Researcher: The target is a YciI family protein from Solirubrobacterales: MFVLSLTYIVDLEEVDRVRDDHLAWISTQYEAGRFIASGPKVPRTGGVILAKAMPRDELDEVIASDPFTREGIATYNVAQFTATTTADELAALQERV

The starting antibody Fv, numbered sequentially along each chain, is: VH: QVQLVESGGGVVQPGRSLRLSCAASGFLFKFYSMHWVRQTPDRGLEWVAIIYADLDKEFYADSVKGRFTISRDNYKNTLYLQMNSLRAEDTAVYFCARPGGSSGTVSSELYWGQGTLVTVSS VL: DIQMTQSPSTLSASVGDRVTITCRASQSISNYLAWYQQKPGKAPKLLIYKASNLHTGVPSRFSGSGSGTEFTLTISGLQPDDFVTYYCLQVYKGYTFGQGTKVEIK

Modeller: All structures and binding changes described here are predictions, not measurements.

Researcher: With H: and L: marking the antibody's heavy and light chains, and target residues unprefixed, what do H:Ser33Gly, H:Val106Ile and L:Tyr95Val do?

Modeller: That design scores far below the start, with no reliable pose. Glycine lacks the hydroxyl that lets H:Ser33 hydrogen-bond to Asp20, a plausible cost, since the other two positions only graze the target.

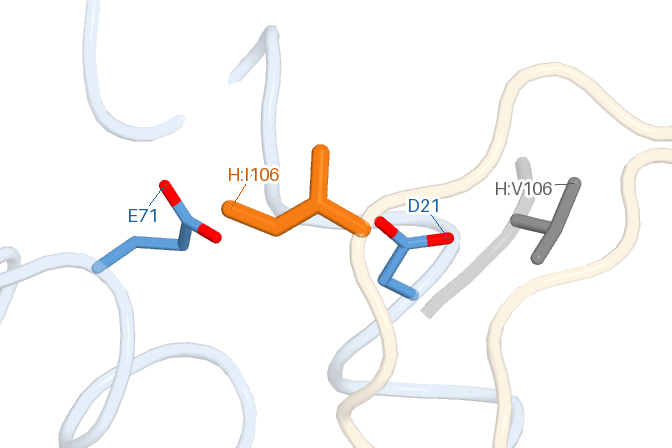
H:Val106Ile is overlaid on the earlier pose near Asp21 and Glu71, with the old side chain gray, the new orange and target residues blue. Dashes in these pictures mark polar contacts in a single prediction; only those that persist from model to model count as bonds in the text.

Researcher: What about H:Phe31His, H:Tyr32Thr, H:Ser33Ile and H:Ser107Asp?

Modeller: They come out far behind in the prediction, and docking is uncertain. The original aromatics cover Ala24, Ile26, Ser27 and Tyr30, while the serines hydrogen-bond to Asp20 and Asp21. Packing probably suffers, and the new aspartate may repel Asp21.

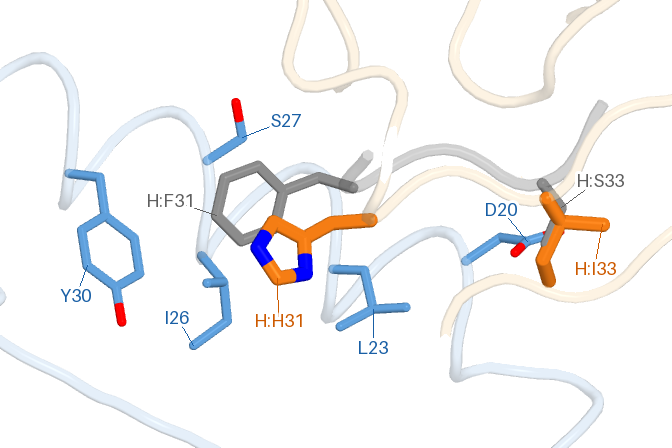
H:Phe31His and H:Ser33Ile are overlaid near Asp20, Ile26, Ser27 and Tyr30.

Researcher: And H:Ser103Thr with H:Thr105Ser, in CDR-H3?

Modeller: This pair scores above the start and becomes the template for further substitutions. H:Thr103 brushes Arg70, where serine had no stable contact, and H:Ser105 grazes Asp21 as threonine did. Such faint contacts don't explain the gain.

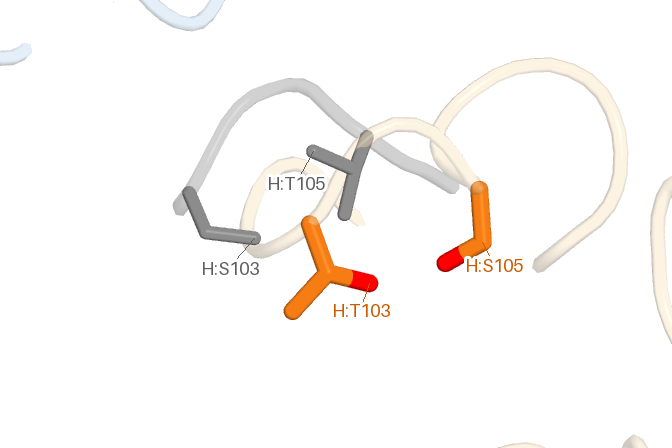
H:Ser103Thr and H:Thr105Ser appear with no target residue close enough to draw.

Researcher: How do H:Leu28Phe, H:Ser33Thr and H:Leu55Phe fare?

Modeller: They score far below the template, without a dependable pose. H:Leu28 rests on Glu31, H:Leu55 on Arg19 and Arg44, and H:Ser33 bonds to Asp20. Each replacement is bulkier, so crowding is possible.

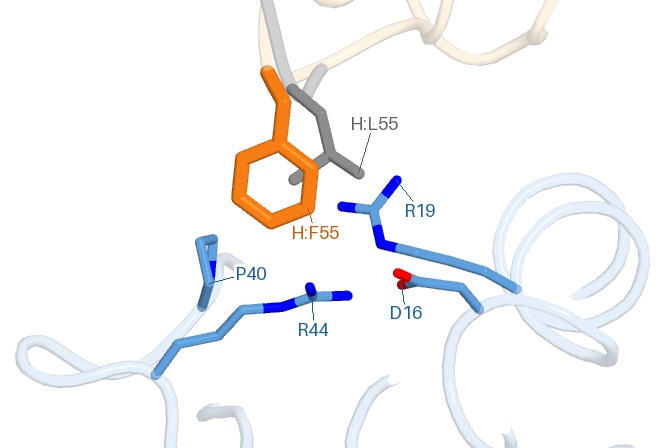
H:Leu55Phe is shown with Asp16, Arg19, Pro40 and Arg44.

Researcher: What happens with H:Ser33Asp and H:Tyr52Arg?

Modeller: The design comes out far behind in the prediction and cannot be placed confidently. An acid replaces Asp20's hydrogen-bond partner, and a positive charge replaces a tyrosine with no lasting contact. These charges may be poorly accommodated in this template.

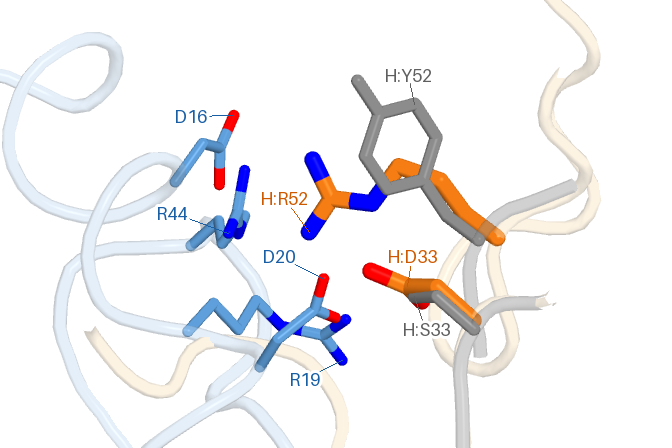
H:Ser33Asp and H:Tyr52Arg are overlaid near Asp16, Arg19, Asp20 and Arg44.

Researcher: And H:Phe31His, H:Gly104Tyr and L:Tyr95Lys?

Modeller: These score far below the template, with no settled pose. Of the original three, only H:Phe31 makes substantial contact, against Ile26, Ser27 and Tyr30. The more polar histidine may suit that helical patch poorly, though its effect isn't isolated.

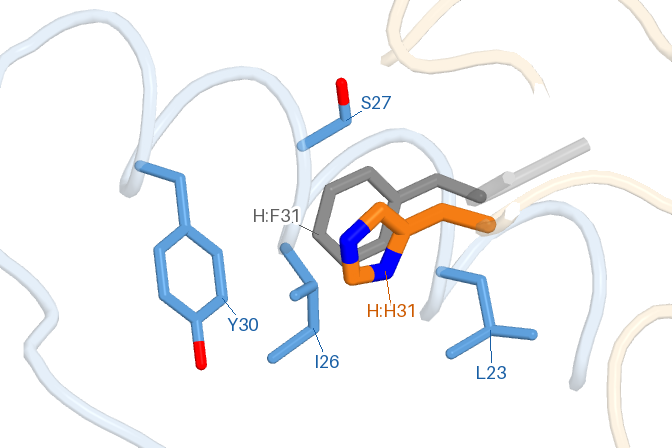
H:Phe31His is overlaid beside Leu23, Ile26, Ser27 and Tyr30.

Researcher: Suppose H:Ser33Asp and H:Tyr52Arg come with H:Lys57Glu and H:Ser107Asn?

Modeller: That comes out ahead in the prediction and becomes the template. H:Asp33 trades the Asp20 hydrogen bond for a salt bridge to Arg19. H:Arg52 lies against Arg19 and takes over the Asp16 bridge from H:Lys57, whose replacement has no stable contact. H:Asn107 exchanges a backbone bond to Asp21 for a bond to Arg17's backbone and packing against Asp20.

There are apparent costs: H:Asp33 sits near Asp20, H:Arg52 near Arg19 and Arg44, and the L:Lys50 bridge to Glu71 and H:Ala53 backbone bond to Arg19 disappear. Since the first two substitutions alone score far below the same template, the added pair makes the difference. Perhaps removing H:Lys57 frees Asp16 for the arginine.

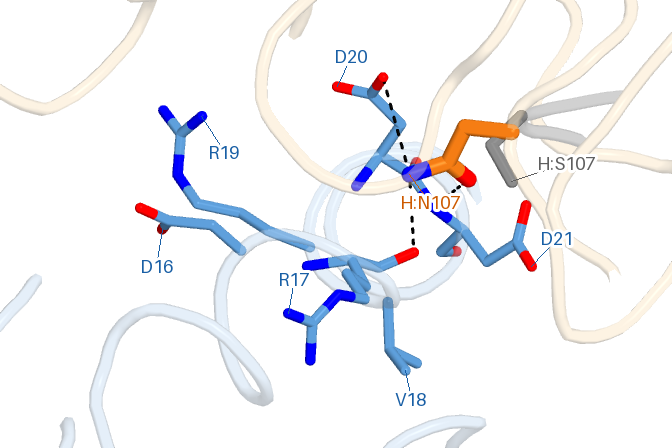
H:Ser107Asn is shown with the target stretch from Asp16 to Asp21.

Researcher: What of H:Leu55Lys, H:Pro99Tyr, H:Gly104Ser and H:Asn107Trp?

Modeller: They score far below the template, leaving the pose unresolved. Large rings replace two compact residues against Asp20 and may not fit, while lysine could be repelled by Arg44, where leucine packed.

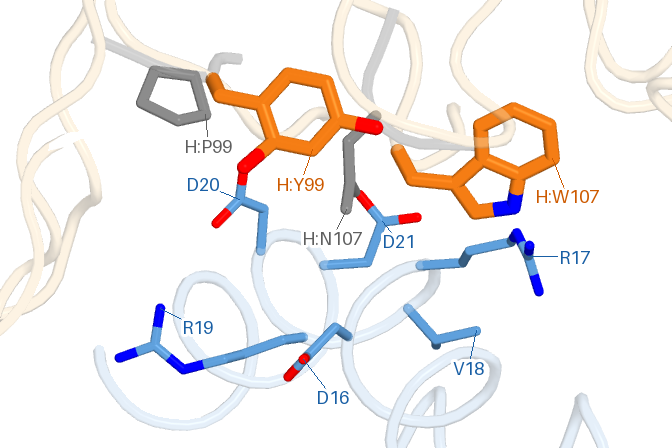
H:Asn107Trp and H:Pro99Tyr appear beside Asp16 through Asp21.

Researcher: How about H:Leu28Pro, H:Pro99Lys and H:Gly101Arg?

Modeller: The prediction puts them far behind. H:Lys99 adds a salt bridge to Asp20 and H:Arg101 leans on Ala24, but H:Pro28 leaves Glu31, and H:Tyr32 loses Ala24 and Ser27. The new bridge apparently cannot make up for disturbed packing along the helix.

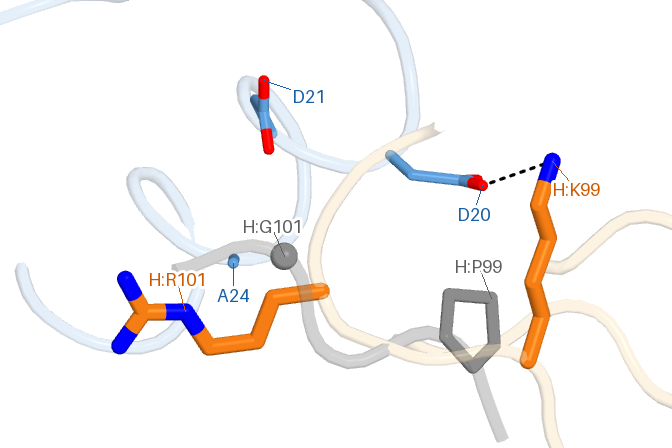
H:Gly101Arg and H:Pro99Lys are shown with Asp20, Asp21 and Ala24.

Researcher: And H:Leu28Phe and H:Gly101Ala, with the reversions H:Arg52Tyr and H:Asn107Ser?

Modeller: This design scores far below the template and lacks a trustworthy pose. The reversions remove the side chains that hold Asp16 and Arg17's backbone, probably breaking up a cooperative network, although the other substitutions may contribute.

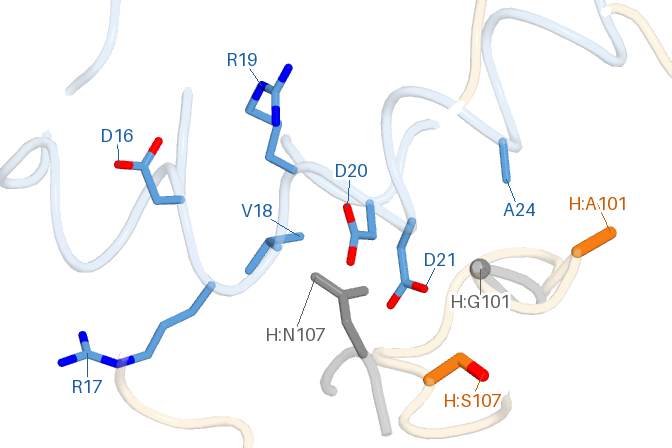
H:Asn107Ser and H:Gly101Ala appear with Arg17, Asp20, Asp21 and Ala24.

Researcher: What do H:Leu55Ile and H:Ser102Ala give?

Modeller: They score below the template. Isoleucine keeps the Arg44 contact but loses Pro40, while alanine skims Asp21 as serine did. Leucine, branching farther from the backbone, may span those two target residues better.

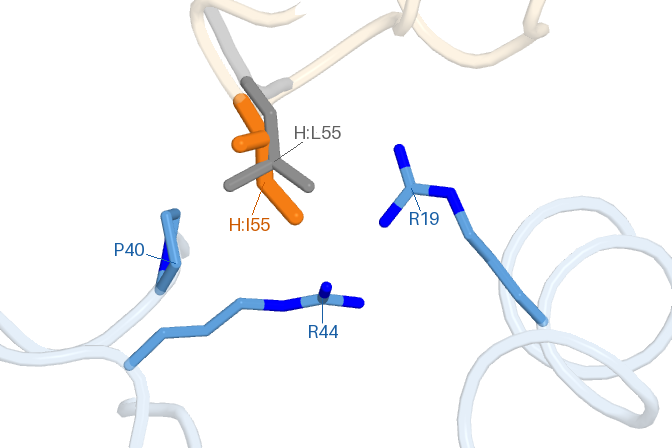
H:Leu55Ile is shown with Arg19, Pro40 and Arg44.

Researcher: And H:Tyr32Phe with H:Asp33Thr?

Modeller: Together they come out far behind in the prediction. Phenylalanine preserves the packing on Ala24 and Ser27. Threonine hydrogen-bonds to Asp20 but gives up the Arg19 salt bridge, and H:Arg52 loses its bridge to Asp16. Losing both is the likelier cause.

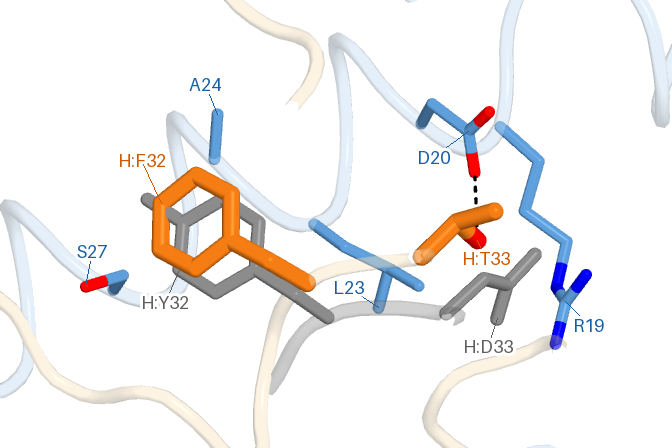
H:Tyr32Phe and H:Asp33Thr appear with Arg19, Asp20, Ala24 and Ser27.

Researcher: What follows from H:Ala53Tyr, H:Leu55Asp and L:Tyr92Lys?

Modeller: The design scores far below the template, with no convincing placement. Tyrosine may crowd Arg19 and Leu23, which alanine just reaches. Aspartate removes a nonpolar surface from Pro40, and lysine puts positive charge where a ring lay against Arg17. Any of these could hurt.

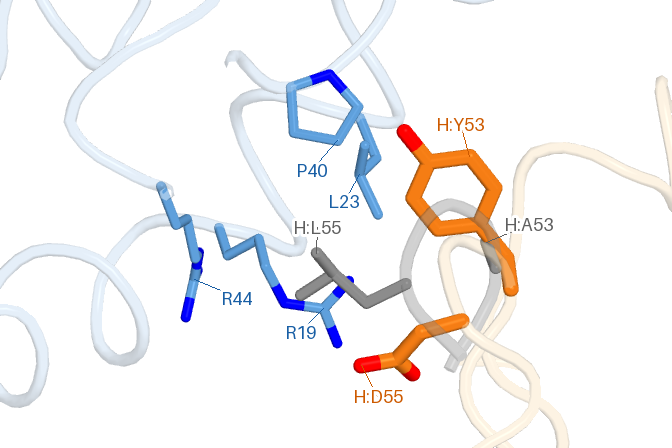
H:Ala53Tyr and H:Leu55Asp are shown with Arg19, Leu23, Pro40 and Arg44.

Researcher: How do H:Tyr32Phe, H:Val106Gly and L:Val91Arg compare?

Modeller: They score above the template and are carried forward. L:Val91 only grazed Arg17, whereas arginine forms a salt bridge with Asp20. H:Phe32 retains Ala24 and Ser27, and H:Gly106 keeps a backbone bond to Asp21 that needs no side chain. Adding a bridge while preserving packing plausibly helps, but no substitution is isolated.

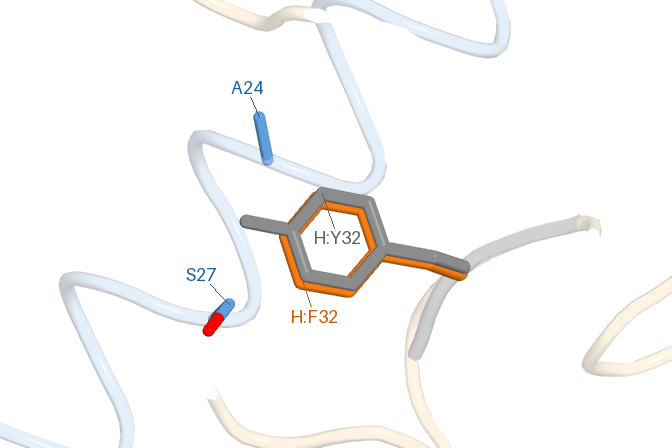
H:Tyr32Phe appears beside Ala24 and Ser27.

Researcher: What about H:Leu28Val and H:Arg52Lys?

Modeller: That pair comes out behind in the prediction. Valine still meets Glu31, but lysine loses the Asp16 bridge and Arg19 packing while staying near Arg19's positive charge. Arginine's reach and flat guanidinium group seem to matter beyond charge alone.

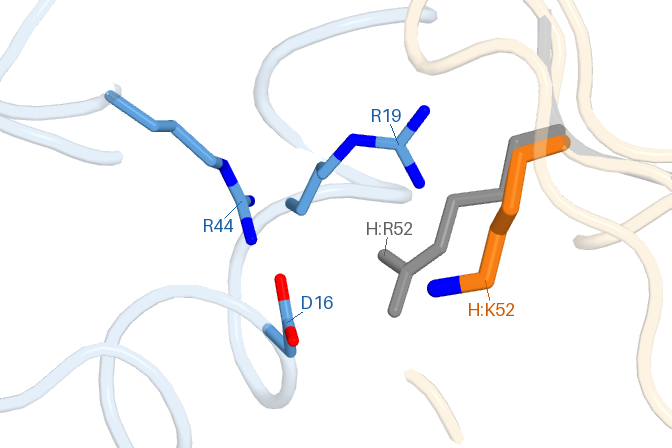
H:Arg52Lys is shown with Asp16, Arg19 and Arg44.

Researcher: And H:Pro99Thr with H:Gly101Pro?

Modeller: They score below the template. Threonine keeps the Asp20 contact and the new proline presses on Ala24, but H:Asn107 loses its bond to Arg17's backbone. Relocating a rigid proline may reshape the loop.

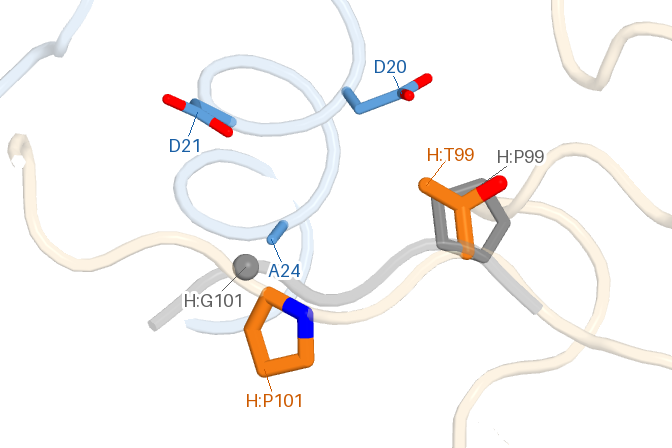
H:Gly101Pro and H:Pro99Thr appear with Asp20, Asp21 and Ala24.

Researcher: Which design is best overall?

Modeller: The one that adds H:Tyr32Phe, H:Val106Gly and L:Val91Arg to H:Ser33Asp, H:Tyr52Arg, H:Lys57Glu, H:Ser103Thr, H:Thr105Ser and H:Ser107Asn. It scores far above the start, with a confidently predicted interface: VH: QVQLVESGGGVVQPGRSLRLSCAASGFLFKFFDMHWVRQTPDRGLEWVAIIRADLDEEFYADSVKGRFTISRDNYKNTLYLQMNSLRAEDTAVYFCARPGGSTGSGNSELYWGQGTLVTVSS VL: DIQMTQSPSTLSASVGDRVTITCRASQSISNYLAWYQQKPGKAPKLLIYKASNLHTGVPSRFSGSGSGTEFTLTISGLQPDDFVTYYCLQRYKGYTFGQGTKVEIK

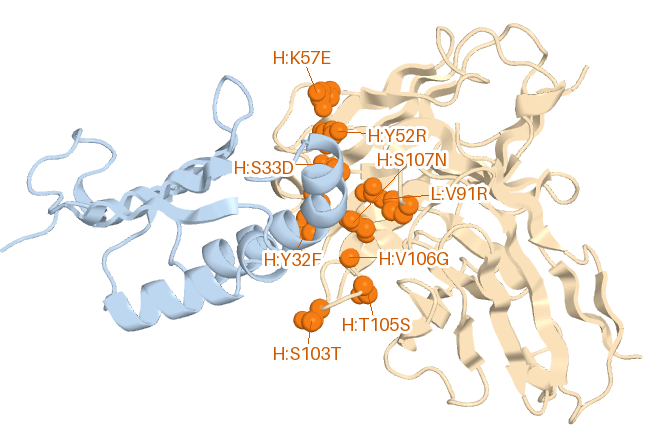
The whole complex shows the target in pale blue, the binder in pale orange and side chains changed from the start as orange spheres.

Researcher: What does this target want from a binder?

Modeller: The predictions favor matching its charged helical surface with a network: H:Arg52 for Asp16, H:Asp33 and H:Asp54 for Arg19, L:Arg91 for Asp20 and L:Lys93 for Glu13. H:Asp33 and H:Arg52 come out ahead only in company with H:Glu57 and H:Asn107, and CDR-H3 adds hydrogen bonds to Arg17 and Asp21.

Around that network, they favor aromatics at H:Phe31 and H:Phe32 against the helix, L:Tyr32 and L:Tyr92 against Arg17, and H:Leu55 across Pro40 and Arg44. With the caution that substitutions come in groups, they disfavor replacing H:Phe31 or H:Leu55, shortening H:Arg52, adding bulky residues to CDR-H3 or moving its proline, and gaining a salt bridge at the expense of existing packing.